# Redesigning a nanobody against a Microbacteriaceae nucleotidyltransferase

The target, a nucleotidyltransferase from Microbacteriaceae, or possibly one domain of it: MMLHDRVAVWLDERGVPRRLVYAGERYRVSDAPTVLPATPINEWTMHPTAGLGGGWRFQATTITGDCRVFDVRLDSARNEWVLVGTYE

The starting binder, a 126-residue nanobody: QVQLVESGGGLVQAGDSLRLSCAASGRTFSISTMAWFRQAPGKEREFVAAIIGSDGSTYYADSVRGRFTISKDNAKNTVNLRMNSLKSEDTAIYYCAAATEELSGRNFLSEAFDYWGQGTQVTVSS

Predicted starting complex, target first:
Amino acid sequence: MMLHDRVAVWLDERGVPRRLVYAGERYRVSDAPTVLPATPINEWTMHPTAGLGGGWRFQATTITGDCRVFDVRLDSARNEWVLVGTYE
Amino acid sequence: QVQLVESGGGLVQAGDSLRLSCAASGRTFSISTMAWFRQAPGKEREFVAAIIGSDGSTYYADSVRGRFTISKDNAKNTVNLRMNSLKSEDTAIYYCAAATEELSGRNFLSEAFDYWGQGTQVTVSS
């Protein structure tokens, strides 16, 4: 399910996510992020994420050890990271 | 270790301008993003403006866009906030904040910042 929560995302010098703030908590990326494919805008795509660019899937962990998977995409029109999914 | 000290607050009339400064000291080479936040009595701390160290990109809350300007003086390790056309709604304690990693995008959440100043009071009388 697509989420609308605001997240802050930090990228390293190669453009790869390293940190995230979600729901008031700081997470540090704890795996090797994988790239999510861009959702192309075409006639068969009526998806609410149409117009969002490529994104990332990564595991991230708080200092207390709480661990989650995050799917994030950059809304380039607004220059805002969008949380599109999260899983425990 | 980074220390941030705000200055320039005070009492002004609505419509006036004011300039805040934030001096950074310590391991300042580790700072990638600097920002201003503010907190009015009884309200949550809110984002005002940010400047990204790598390219100088600036970002503003909608409530201040067009009236406030954030800038950085690299020679002095200071970040300034020029506030024009001040309104009573701008009354708050203004905090300087710094993050050690470059934030991507416009989601400047307070929990993303590693270092904070003690704040400077700005009061705008009508």
């Amino acid at each position: 399910m697509m989420l609308h929560d605001r997240v802050a995302v930090w990228l390293d010098e190669r453009g790869v996510p390293r940190r995230l703030v979600y729901a008031g908590e700081r997470y540090r990326v704890s795996d090797a992020p994988t790239v999510l494919p861009a959702t192309p805008i075409n006639e068969w795509t009526m998806h609410p994420t149409a117009g969002l660019g490529g994104g990332w899937r990564f595991q991230a962990t708080t200092i207390t050890g709480d661990c989650r998977v995050f799917d994030v995409r950059l809304d380039s029109a607004r220059n805002e990271w969008v949380l599109v999914g999260t899983y425990e | 270790q980074v220390q941030l000290v705000e200055s320039g607050g005070g009492l002004v009339q609505a419509g006036d301008s004011l300039r805040l400064s934030c001096a950074a000291s310590g391991r300042t080479f580790s700072i990638s993003t600097m920002a201003w936040f503010r907190q009015a009595p009884g309200k949550e701390r809110e984002f005002v403006a940010a400047i990204i160290g790598s390219d100088g990109s600036t970002y503003y809350a909608d409530s201040v866009r067009g009236r406030f300007t954030i800038s950085k003086d690299n020679a002095k390790n200071t970040v300034n906030l020029r506030m024009n056309s001040l309104k009573s709604e701008d009354t708050a304690i203004y905090y300087c904040a710094a993050a050690t990693e470059e934030l991507s995008g416009r989601n400047f959440l307070s929990e993303a910042f590693d270092y904070w100043g003690q704040g400077t009071q700005v009061t705008v009388s009508s």

Residues are numbered sequentially along each chain, without an antibody numbering scheme. Every structure here is computed, and every verdict on binding comes from a predicted interface rather than a measurement.

The site is a set of target strands and their adjoining loops, with hydrophobic residues such as W10, V21 and W81 alongside the positively charged R19 and R26. The nanobody engages it mostly through its CDR3 loop. Binder S104 hydrogen bonds to target V9 and W81, L109 packs against target V7, A8 and V21, and E101 and D114 form salt bridges with target R19 and R26, respectively. Each design makes one or two swaps in the incumbent, the best binder so far.

1. Let's talk about G105P with D114N, both in CDR3. The pair is predicted to hurt binding, and the model cannot place the variant with confidence. In the incumbent, G105 grazes target N79 and W81, while D114 pairs with target R26. Proline restricts the backbone and asparagine removes the charge behind that salt bridge, so either could be responsible.

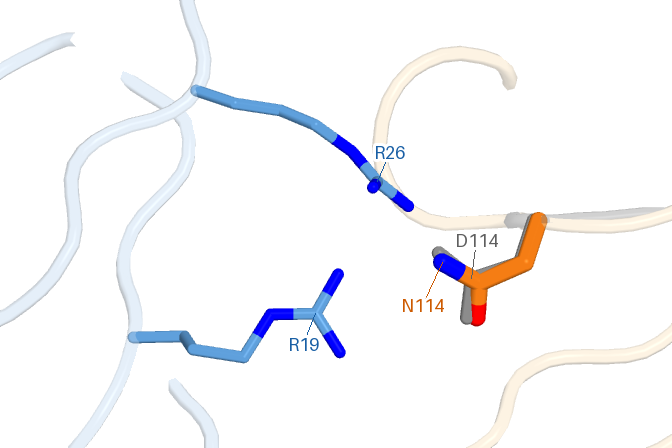
D114N near target R19 and R26, overlaid on the incumbent's pose, with the old side chain gray, the new one orange and target residues blue. In every panel, a dashed line is a polar contact in that particular model; a bond that most other predictions lack is treated as absent in the text.

2. In the T33A and T100L variant, predicted recognition of the target improves. Neither position, in CDR1 and CDR3 respectively, holds a steady target contact before or after. Elsewhere, binder E101 gains a salt bridge with target R18, and N107 gains a hydrogen bond to the backbone of target V7. The swaps may help indirectly by settling the loop, and both carry forward.

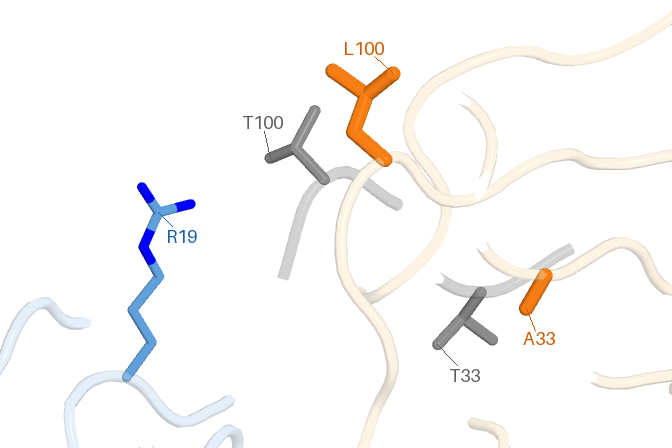
T100L and T33A, with target R19.

3. Compared with the incumbent, the binder carrying L103F shows essentially no change in predicted affinity. Leucine at this CDR3 position rests against target A8 and W10, whereas phenylalanine keeps only W10. The patch seems to accept either hydrophobic side chain without rewarding the larger one. L103 stays.

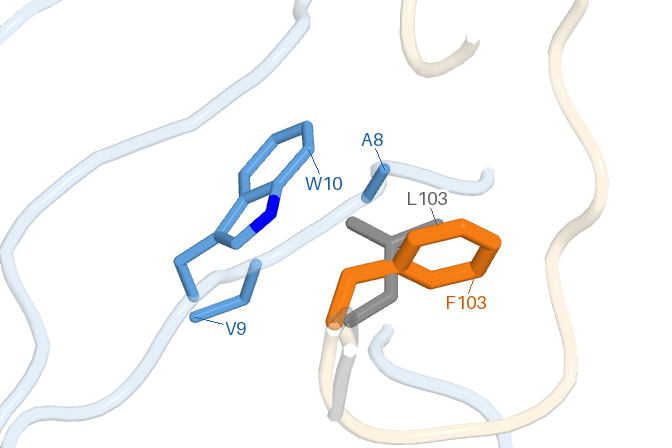
L103F beside target A8, V9 and W10.

4. The consequence of S32A with R106T is stronger predicted binding. Position 32, in CDR1, has no lasting contact either way. In CDR3, threonine keeps arginine's packing and backbone-to-backbone hydrogen bond with target N79, and adds another bond to that residue's backbone. A short hydroxyl side chain plausibly suits this close approach, though its share of the gain is not isolated. Both swaps join the incumbent.

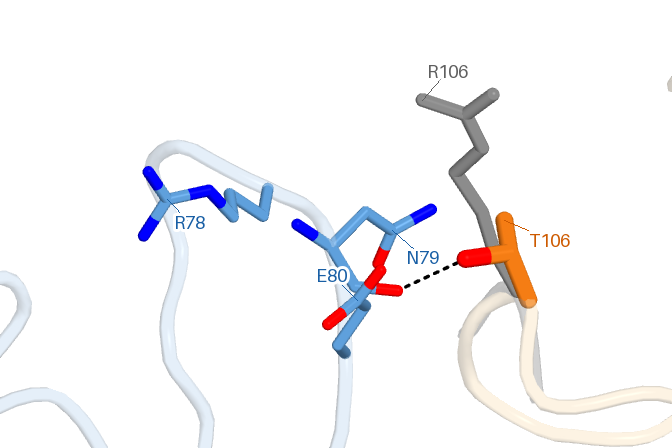
R106T beside target R78, N79 and E80.

5. Together, A112K and D114E in CDR3 are expected to lower affinity sharply, and no reliable pose emerges. The incumbent's A112 sits against target W10 and bonds through its backbone to target R26, the salt-bridge partner of binder D114. Lysine brings length and positive charge to a compact spot near that arginine. Glutamate keeps the negative charge but may hold it too far out. Both swaps are dropped.

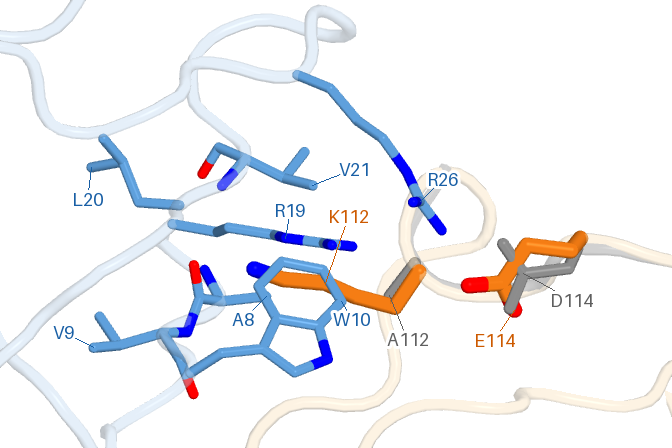
A112K and D114E overlaid on the incumbent's pose, near target residues including W10, V21 and R26.

6. Next, let's talk about N107T. It helps binding in the model. Asparagine at this CDR3 position packs against target V7 and hydrogen bonds to the backbones of target V7 and W81. Threonine gives these up and leans on target R6 instead. The contacts alone don't explain the gain, though a branched side chain might steady the loop. T107 is kept.

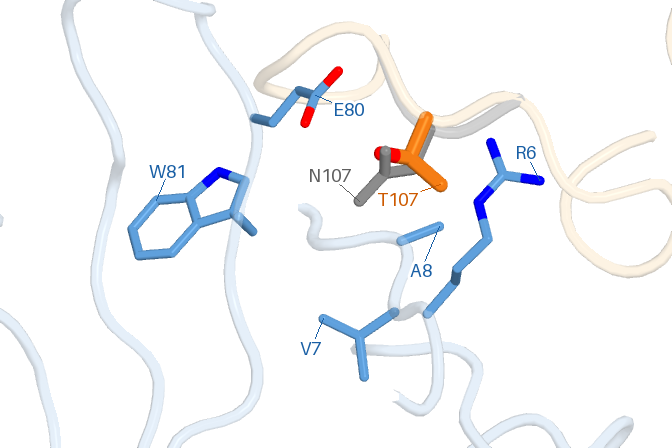
N107T among target R6, V7, A8, E80 and W81.

7. In the A99L variant, computed recognition is better than the incumbent's. Alanine, near the start of CDR3, makes no steady contact, while leucine just reaches target W10. Meanwhile, binder T107 picks up packing against target V7, and E111 loses its contact with target V21. So light a touch suggests that leucine may work partly by shifting the loop. This design becomes the incumbent.

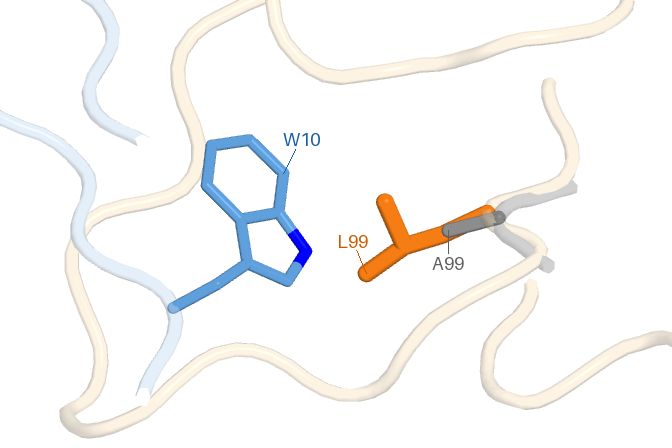
A99L with target W10.

8. Relative to the incumbent, the binder carrying S110A shows about the same predicted affinity. Although position 110 lies between two CDR3 residues that contact the target, neither serine nor alanine engages it consistently. The hydroxyl appears dispensable, but removing it earns nothing, so S110 remains.

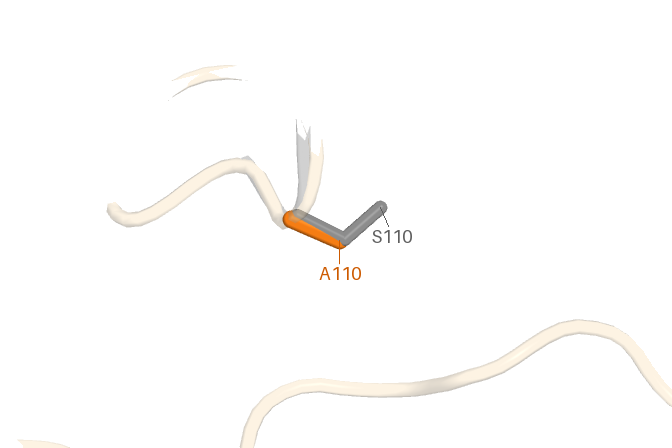
S110A, with no target residue close enough to draw.

9. The consequence of A112T with D114G is much weaker predicted binding. Threonine keeps alanine's contact with target W10 and adds V21, but glycine abandons the salt bridge to target R26. Binder E111 regains target V21, while L109 slips off target R6 and V7. The lost charge pair is a likely cause, although the bulkier residue at 112 could also be displacing the loop. Neither swap is kept.

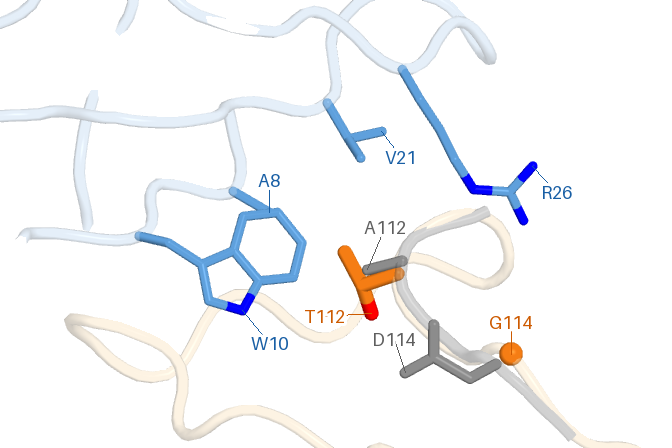
A112T and D114G, with target A8, W10, V21 and R26.

10. Pairing E101R with L103F is expected to cut affinity steeply, and the binder's position becomes uncertain. In the incumbent, E101 bridges target R18 and R19 and bonds through its backbone to target W10, which L103 also touches. Since L103F alone was neutral in an earlier background, suspicion falls on E101R, which sets a positive charge against two others. The incumbent stands.

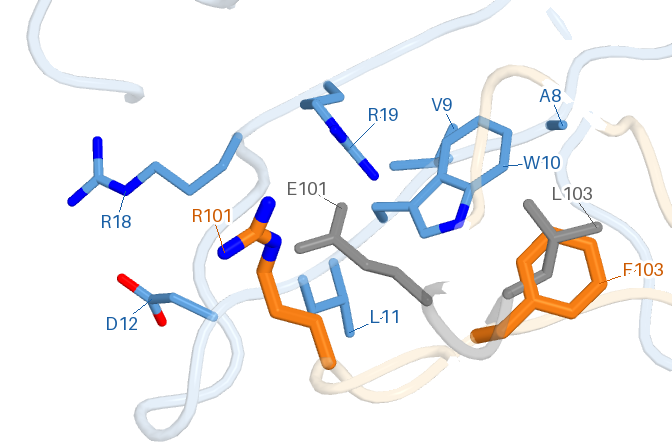
L103F and E101R, with target residues including W10, R18 and R19.

11. Now let's talk about T106Y. It is predicted to hurt binding. Tyrosine still packs on target N79 and keeps the backbone-to-backbone bond, but a different hydrogen bond to N79 replaces threonine's extra bond to its backbone. Both side chains carry a hydroxyl, so its placement probably matters, with threonine holding it close to the main chain. T106 stays.

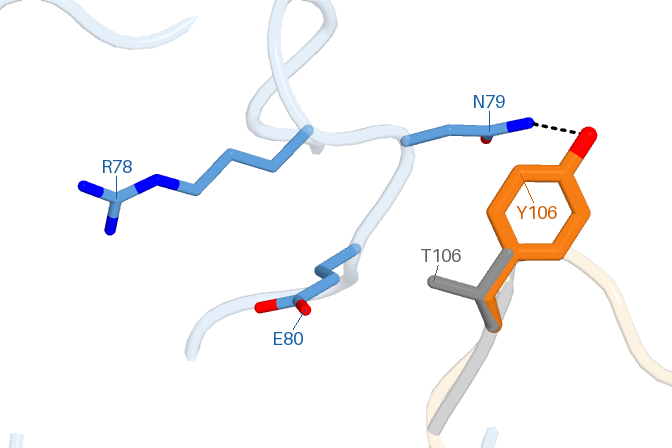
T106Y beside target R78, N79 and E80.

12. In the L99R and T106S variant, modelled recognition is far poorer than the incumbent's, with no trustworthy pose. Arginine puts a charge where leucine brushed target W10, on a surface already rich in arginines. Serine keeps the hydroxyl of T106, which bonds to target N79, but lacks its methyl group. The charge looks the more disruptive change, though this pair cannot establish that. Both are discarded.

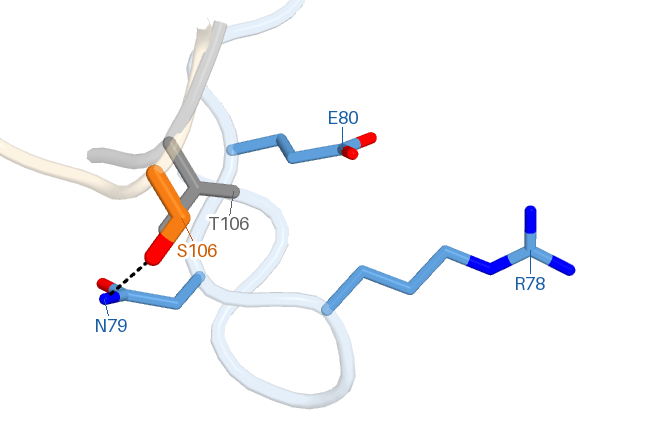
T106S beside target R78, N79 and E80.

13. Against the incumbent, the binder carrying F29S shows no real change in predicted affinity. This CDR1 position has no stable target contact with either side chain, which may be why losing a whole aromatic ring matters so little. That says nothing about the ring's role in folding. F29 is retained.

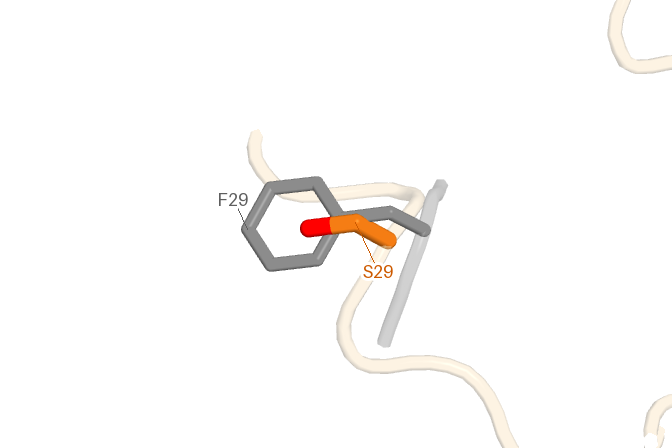
F29S, with no target residue within drawing range.

14. The consequence of F108D with E111W, both in CDR3, is greatly weakened predicted binding and no well-defined complex. The incumbent's F108 only skims target R6, while E111 packs on target G24 and bonds through its backbone to target R26. Aspartate replaces a hydrophobic ring with a charge, and tryptophan may crowd the target's G24 loop. Neither carries forward.

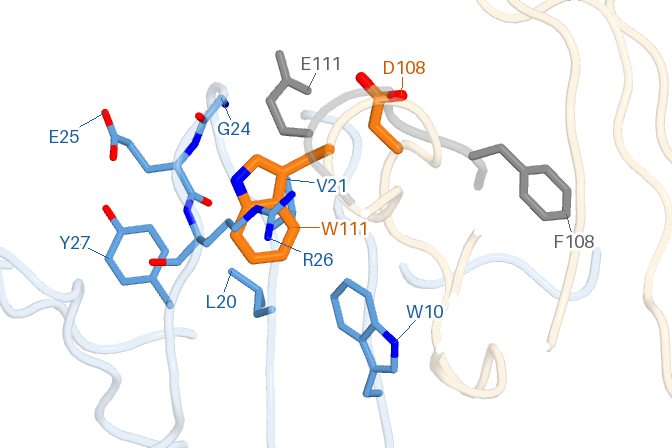
E111W and F108D overlaid on the incumbent's pose, near target residues including V21, G24 and R26.

15. F108H alone is expected to lower affinity dramatically, and the model settles on no convincing pose. Phenylalanine's faint contact with target R6 doesn't explain so large an effect. One inference is that its hydrophobic ring supports CDR3 from within the nanobody, a job that polar histidine, like aspartate, would do poorly. F108 stays.

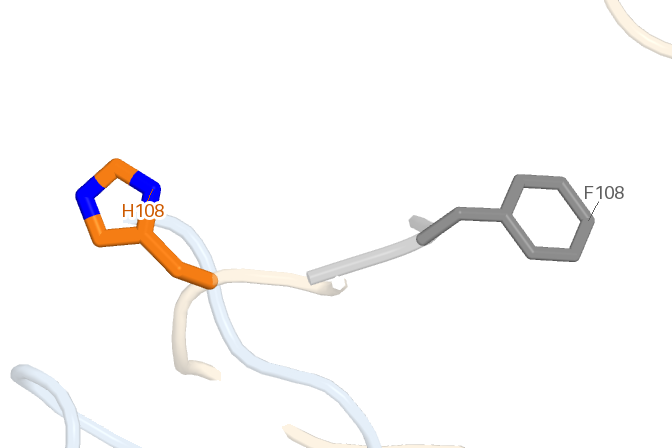
F108H overlaid on the incumbent's pose, with no target residue near enough to show.

16. Let's talk about L99F with E101D. The pair badly hurts predicted binding and leaves the pose unresolved. Phenylalanine may be too bulky where leucine fits beside target W10. Aspartate keeps glutamate's charge but is one carbon shorter, and may no longer reach both target R18 and R19. Either could account for the loss, and neither is adopted.

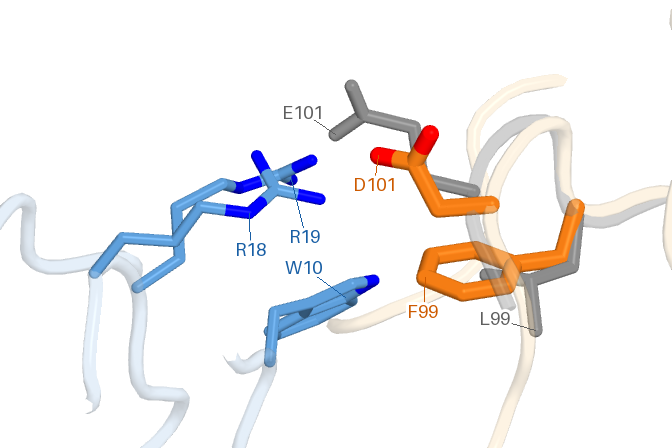
E101D and L99F overlaid on the incumbent's pose, with target W10, R18 and R19.

The best design overall is design 7, which carries S32A, T33A, A99L, T100L, R106T and N107T. It has a confidently modelled interface and is predicted to bind far better than the starting nanobody.

Its sequence: QVQLVESGGGLVQAGDSLRLSCAASGRTFSIAAMAWFRQAPGKEREFVAAIIGSDGSTYYADSVRGRFTISKDNAKNTVNLRMNSLKSEDTAIYYCAALLEELSGTTFLSEAFDYWGQGTQVTVSS

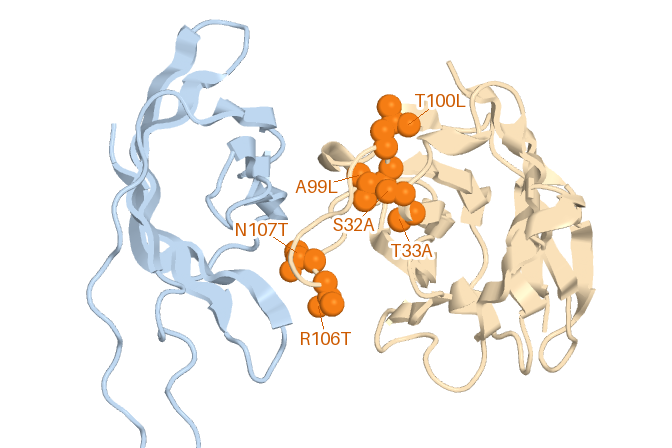
The final complex, with the target pale blue, the binder pale orange and side chains that differ from the start shown as orange spheres.

So what does this target want? The predictions favor a CDR3 with acidic side chains facing the target's arginines: E101 for R18 and R19, and D114 for R26. Every design that altered either acid fared worse, even with the charge preserved, though each also carried a second swap.

They also favor hydrophobic packing, with binder L103 (or phenylalanine) and a small A112 against target W10, and L109 across target R6, V7, A8 and V21. Binder S104, never varied, bonds to target V9 and W81, while the backbones of E111 and F113 bond to target R26. Threonine is the preferred residue at 106, against target N79, and at 107, against target R6 and V7. Leucine at 99 and phenylalanine at 108 matter more than their slight contacts suggest.

The predictions argue against a polar residue at 108 or tyrosine at 106 and, less cleanly, against positive charge at 99, 101 or 112. Binder positions 29 and 110 appear tolerant, but the swaps tried there bring no predicted gain.